Side-chain substitutions in a minibinder for a DUF4440 domain-containing protein

The target was a DUF4440 domain-containing protein: MSADPNIDEIVHRHGKAIVSMDIGQIMTDLMPEAMTKLQQAAGGGAAVQIHSYELLGHTRDGEDEVYDVKYIGPQSFTVRARWRRFGSEWKIADADIIARD

The starting minibinder was: GLSEKEIFDIFDEAKPEIARMAREEFGPSDETRRAVIAKFRKLVYRNRGILAQMTADEARRALKRAISFFRSMVRENGPARDLSSERAWLRTPS

The predicted pose of the binder on its target:
Amino acid sequence: MSADPNIDEIVHRHGKAIVSMDIGQIMTDLMPEAMTKLQQAAGGGAAVQIHSYELLGHTRDGEDEVYDVKYIGPQSFTVRARWRRFGSEWKIADADIIARD
Amino acid sequence: GLSEKEIFDIFDEAKPEIARMAREEFGPSDETRRAVIAKFRKLVYRNRGILAQMTADEARRALKRAISFFRSMVRENGPARDLSSERAWLRTPS
């Protein structure tokens, strides 16, 4: 029996938080450095009305779980989120926007 | 590392900035101000293990980044800035 949460379920929780604009959950999932990178990359309001999300890929990189997630809205974009475990919790330690439609 | 007391002393230093941001973004309501402050306090509490591994300056910077990020999310979602959605966040634990 595993004591660890399923990272796939946590990634889906984050995607749902983005779609529902649950800012508290969004911020809980992000390390401060990742917050800054996403804020800077968004550069003046790229995150307008995300309607859904799609998991495009998942790669394990050492202890990190790297997910590529497409956020779908008027202007879709793809985030490569690097999830790392801090104690019993998974958090996004790094994030890059790797594609914009 | 930082003790829990030191972490919340750093939070207390940031309270005026959080309050000012709440007033600027949501208007002059004591209920709203207290709710926003409470949400940040809860965020700090939930992350106290991570904050304890930082220096005081690192923790201060992390909190300022969180405040800036929150403000950015509120402002950048102007057309989607549904007061019901944001008030729901203010009313519900995260």

All structures and binding outcomes here were computed, and none was measured experimentally.

The first mutant carried K39F, and its predicted binding was far stronger than that of the starting design. Lys39, on the binder's second helix, had made no steady contact, whereas phenylalanine packed against the target's Ile23, Gly24 and Met27. Covering this nonpolar patch probably outweighed the loss of the neighbouring binder Phe40's contact with Met27. This mutant became the incumbent, the best design so far and the base for further substitutions.

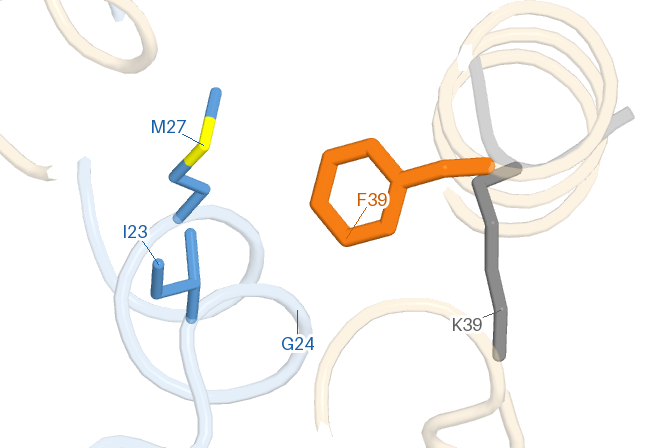
K39F beside target Ile23, Gly24 and Met27, with the old side chain in gray, the new one in orange and target residues in blue. Dashes in these pictures mark polar contacts in a single prediction; some don't hold up in repeat predictions, and the text doesn't count them.

The N47T mutant was expected to bind far less tightly than the incumbent. Asn47, on binder helix 2, had donated or accepted a hydrogen bond at target Lys91, and with threonine the binder could not be placed reliably. The shorter, branched side chain may have been unable to reach that partner.

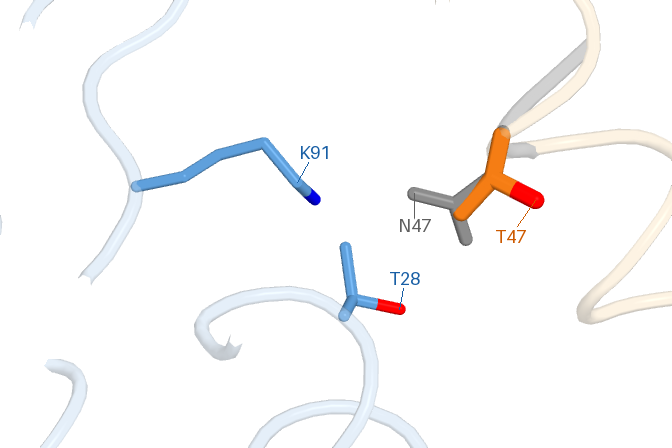
N47T, overlaid on the earlier pose, with target Thr28 and Lys91.

The binder bearing F69L was predicted to engage the target far less tightly than the incumbent did. From binder helix 3, Phe69 had nestled among target Ile26, Met27, Leu30 and Met35. Leucine kept Met35 and picked up target Gln39, but lost the rest. A new hydrogen bond from binder Arg65 to target Thr36 apparently could not make up for leaving this hydrophobic pocket underfilled.

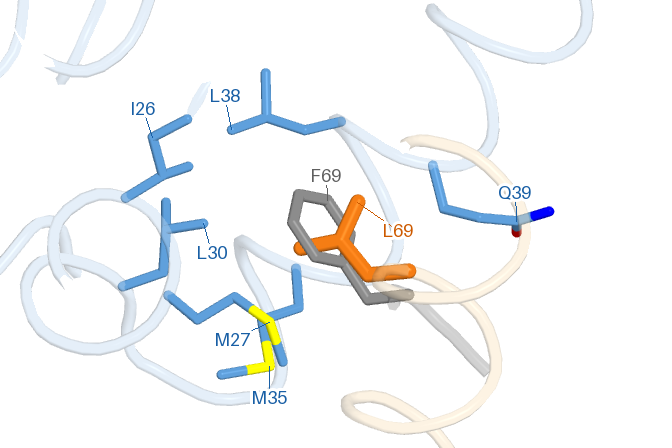
F69L among target Ile26, Met27, Leu30, Met35 and Gln39.

For F69Q, the computed call was far worse. No dependable binding arrangement emerged, plausibly because a polar amide was a poor substitute for an aromatic ring among the target's greasy side chains.

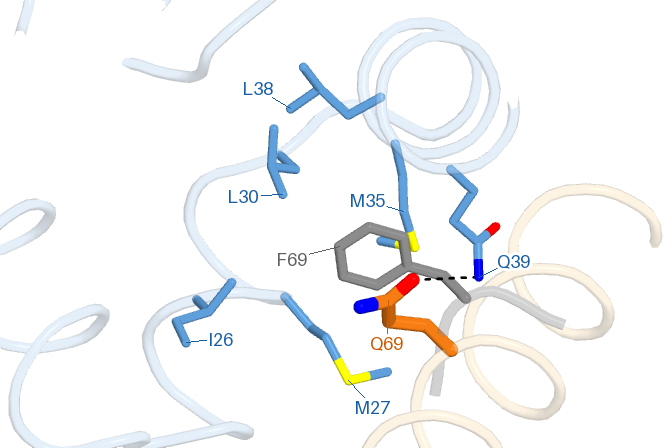
F69Q with target Ile26, Met27, Leu30 and Met35.

The next mutant combined F69H and E76V, and its predicted binding was far weaker than the incumbent's. Glu76, further along binder helix 3, had only grazed target Gly45, Ala46 and Val48, and the new complex was too uncertain to interpret. Putting a smaller, more polar ring at position 69 was the likelier cause, although the two effects could not be separated.

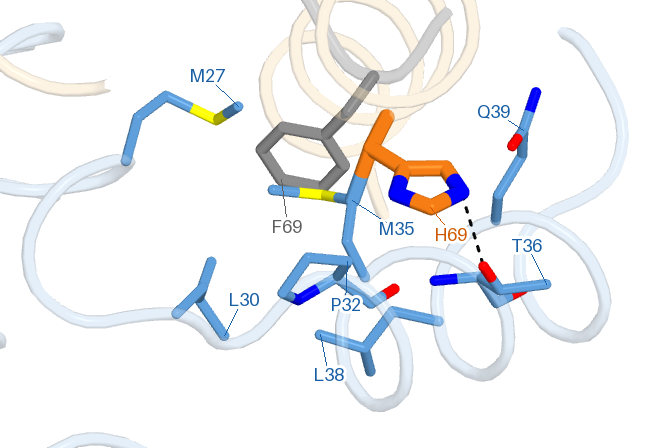
F69H with target Met27, Leu30, Pro32 and Met35.

Taken alone, L43V was expected to bind less tightly than the incumbent. Leu43, on binder helix 2, had rested against target Met27, which the shorter valine scarcely reached. Binder Phe40 regained its contact with Met27, but that did not appear to replace leucine's reach.

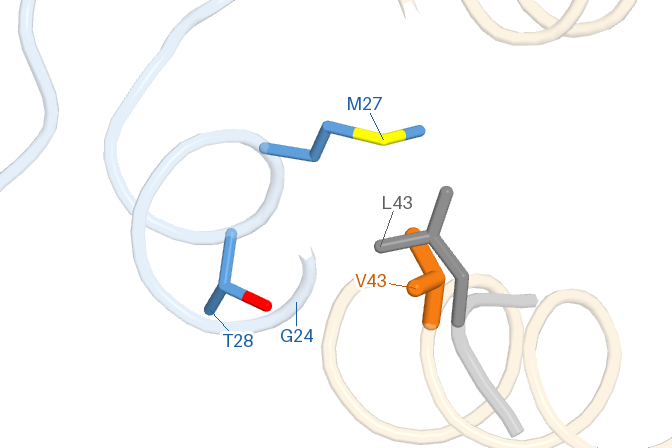
L43V near target Gly24, Met27 and Thr28.

The binder bearing F39I and N77V engaged the target less tightly than the incumbent in the prediction. Isoleucine lost the ring's hold on target Ile23, Gly24 and Met27, and binder Phe40 returned to Met27. On binder helix 3, Val77 lay against target Met21 just as Asn77 had. The contacts pointed to position 39, though neither substitution was tested separately.

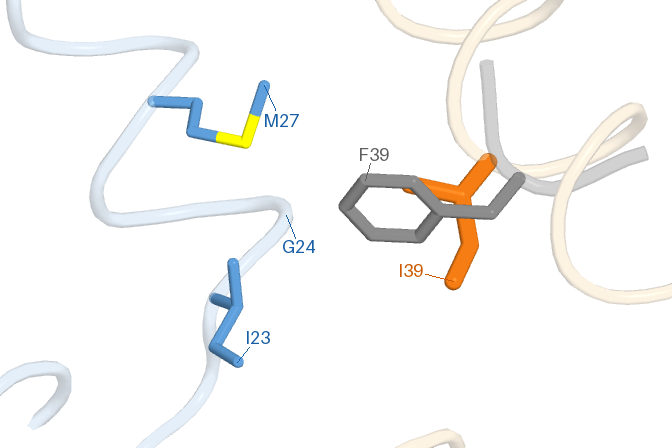
F39I with target Ile23, Gly24 and Met27.

I50D drew a computed verdict of far worse. Ile50, on binder helix 2, had sat against target Met31, Phe86 and Lys91, and aspartate left the binder without a credible placement. Even with a lysine nearby, burying a short, charged side chain against methionine and phenylalanine was probably costly.

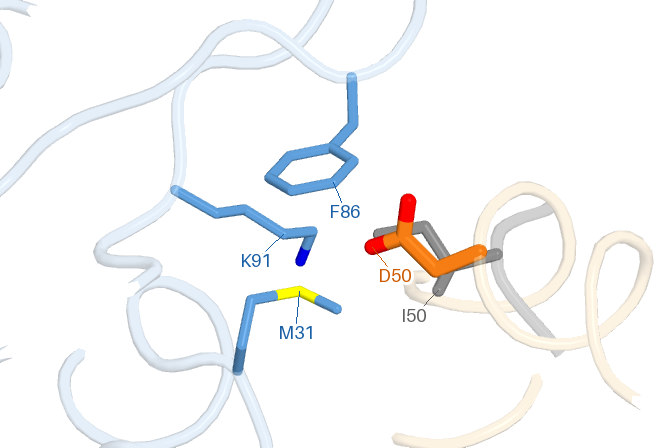
I50D beside target Met31, Phe86 and Lys91.

With L43N, predicted binding was far weaker than the incumbent's. Asparagine merely brushed target Met27 and Thr28. Elsewhere, binder Ala66 lost contact with target Met35, while binder Arg65 gained a hydrogen bond to target Thr36. The steeper drop than with valine suggested that position 43 needed nonpolar character as well as reach.

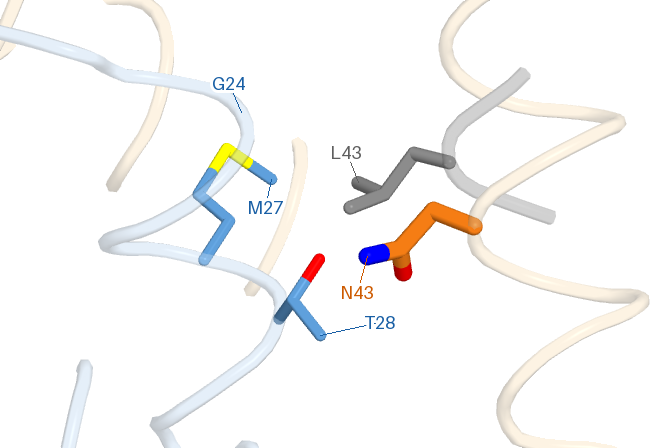
L43N near target Gly24, Met27 and Thr28.

On its own, R65A was expected to bind about as tightly as the incumbent. Arg65, on binder helix 3, had leaned on target Pro32 and formed a salt bridge with target Glu33. Alanine made only glancing contact with target Pro32, Met35 and Thr36. The salt bridge seemed to add little, as is common when water competes for the charges. The incumbent kept its arginine.

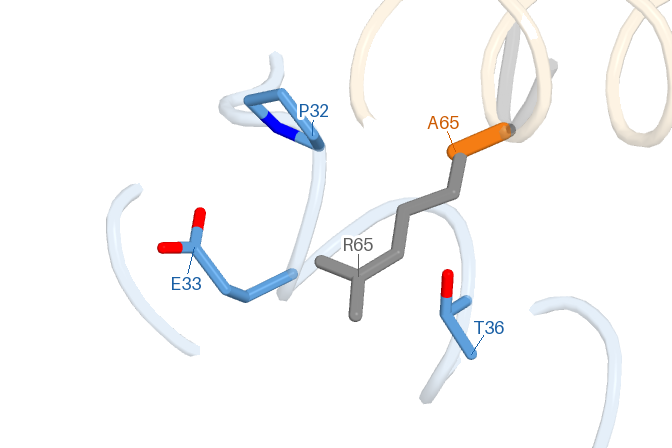
R65A with target Pro32, Glu33 and Thr36.

The binder carrying N47A was modelled as holding the target far less tightly than the incumbent did. Alanine had no side-chain group to bond with target Lys91, and no trustworthy complex resulted. Together with the threonine result, this suggested that both the length and the polar tip of asparagine mattered.

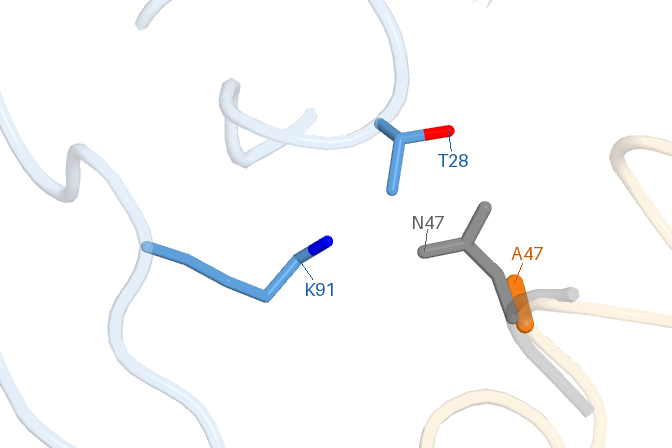
N47A, overlaid on the earlier pose, with target Thr28 and Lys91.

For L43K, the prediction came out far worse. Where leucine had packed against target Met27, lysine introduced a charge, and the binder's position became uncertain. This again fitted a preference for a hydrophobic side chain here.

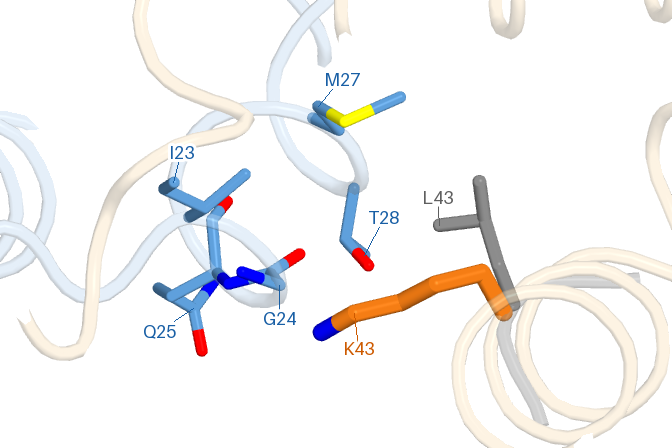
L43K, overlaid on the earlier pose, with target Ile23, Gly24, Met27 and Thr28.

Next came F70E, whose computed binding was far weaker than the incumbent's. Phe70, on binder helix 3, had covered target Ile23 and Met27, and the glutamate mutant found no convincing fit. It probably both removed packing and brought a charge to the nonpolar patch shared with binder Phe39.

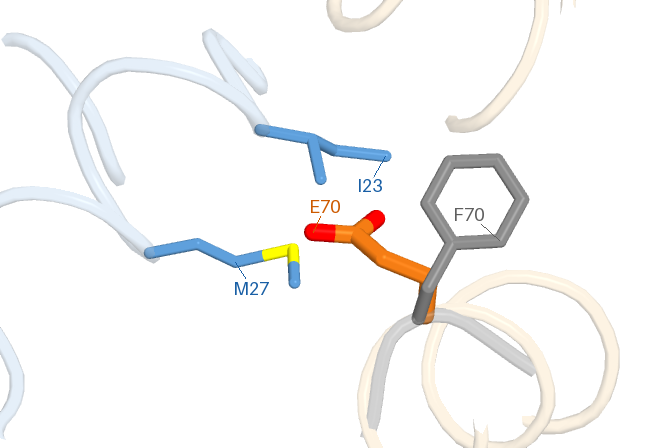
F70E, overlaid on the earlier pose, with target Ile23 and Met27.

The R65Y mutant was expected to bind less tightly than the incumbent. Tyrosine stayed against target Pro32 but lost the salt bridge to target Glu33, and binder Ala66 came away from target Met35. Since alanine had given up the same salt bridge without penalty, the bulky ring may instead have disturbed nearby packing.

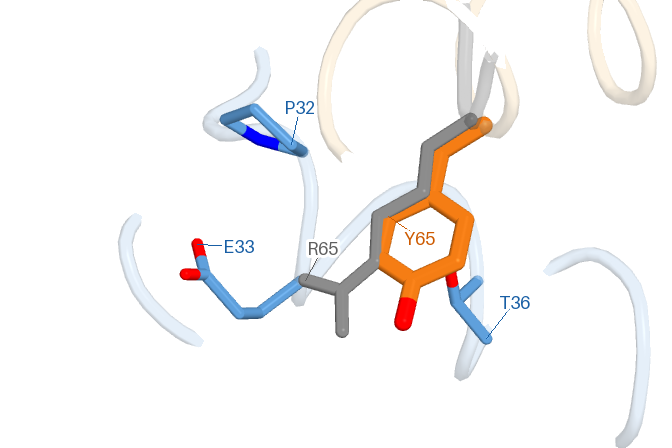
R65Y with target Pro32, Glu33 and Thr36.

The binder bearing E86V was predicted to engage the target far more tightly than the incumbent did. Neither glutamate nor valine at this site on binder helix 4 touched the target consistently, so direct contact did not explain the result. However, binder Ser85 gained hydrogen bonds to the backbone of target Met21 and Ile23, and binder Trp89 settled against target Gly24. Valine may have helped the helix seat more closely. This mutant, carrying K39F and E86V, became the incumbent.

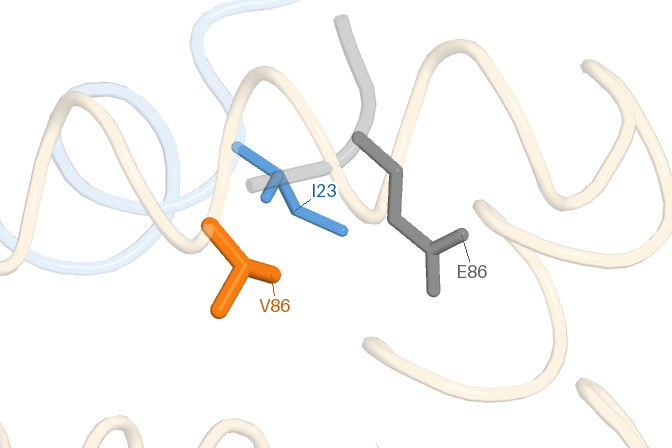
E86V near target Ile23, with the earlier binder overlaid on the mutant's pose.

For E76L together with D82I, the computed call was better. Binder Glu76 had by now been lying against target Gly44, Gly45 and Val48, of which leucine retained only Gly45. On binder helix 4, Ile82 packed against target Met21, which Asp82 had only skimmed, and binder Ser72 gained a hydrogen bond to target Gln39. Replacing acids with hydrophobic side chains plausibly suited these nonpolar surfaces, but neither substitution could be credited alone. Both were carried into the new incumbent.

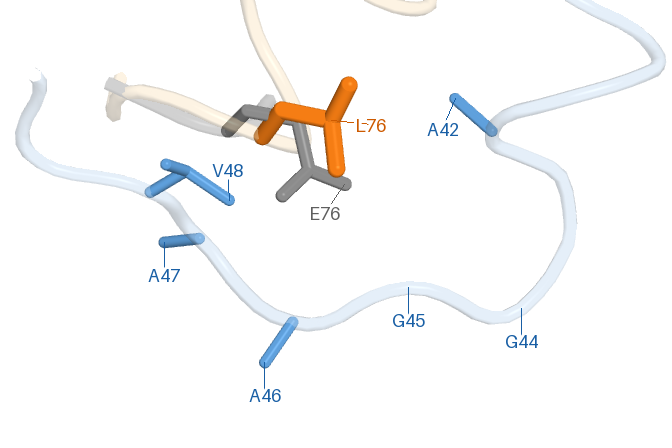
E76L near target Gly44, Gly45, Ala46 and Val48.

With W89F, predicted binding was on par with the incumbent's. On binder helix 4, phenylalanine lay against target Gly24 as tryptophan had, and binder Leu43 picked up a contact with target Thr28. Either flat ring seemed able to cover the glycine, and the incumbent kept Trp89.

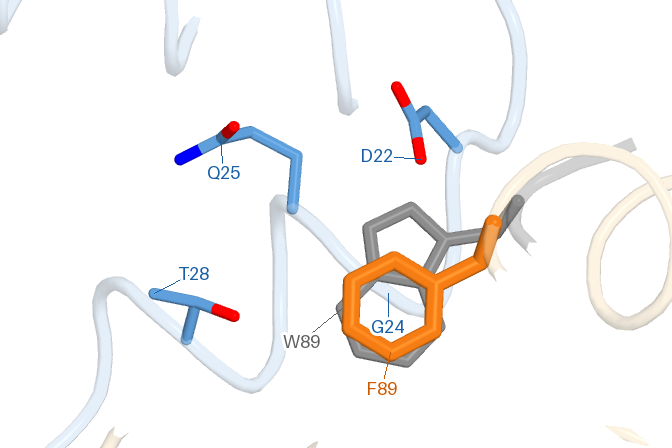
W89F with target Asp22, Gly24, Gln25 and Thr28.

Made in this newer background, the F69Q mutant was expected to bind far less tightly than the incumbent. Glutamine formed hydrogen bonds with target Thr36 and the backbone of target Pro32, and touched target Met35 and Gln39, but abandoned target Ile26, Met27 and Leu30. Binder Ser68 and Ser72 also lost their hydrogen bonds to Gln39, and binder Ala66 left Met35. The new polar contacts were apparently a poor trade for a buried ring.

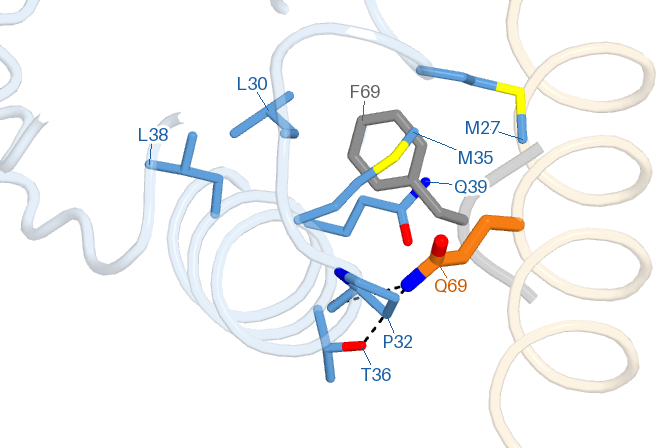
F69Q among target Met27, Leu30, Pro32, Met35, Thr36 and Gln39.

The best design overall carried K39F, E76L, D82I and E86V, and was predicted to bind far better than the start: GLSEKEIFDIFDEAKPEIARMAREEFGPSDETRRAVIAFFRKLVYRNRGILAQMTADEARRALKRAISFFRSMVRLNGPARILSSVRAWLRTPS

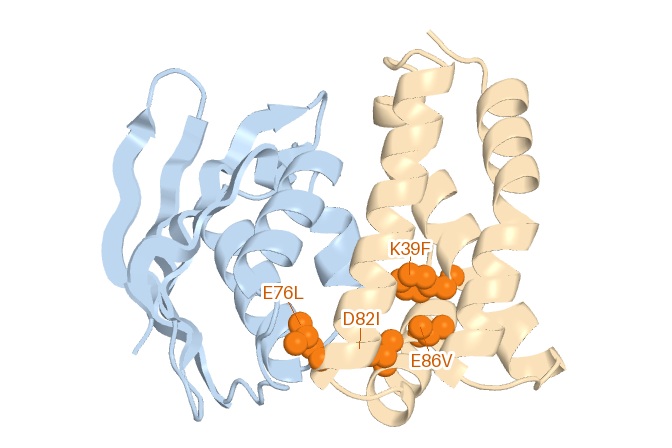
The final complex, with the target in pale blue, the binder in pale orange and the side chains that differ from the start as orange spheres.

The predictions favored a binder that covered the target's hydrophobic surface around Ile23, Met27 and Met35, using phenylalanines at binder positions 39, 69 and 70 and leucine at 43. Beside this core, they favored binder Ile50 against target Met31 and Phe86, and the amide of binder Asn47 bonded to target Lys91. They also preferred valine to glutamate at binder position 86, with Ser85 bonded to the target backbone, and hydrophobic residues at 76 and 82 taken as a pair.

Binder position 89 accepted tryptophan or phenylalanine, and 65 accepted arginine or alanine but fared worse with tyrosine. Above all, the predictions favored avoiding smaller, polar or charged replacements in the hydrophobic core, and keeping asparagine at 47.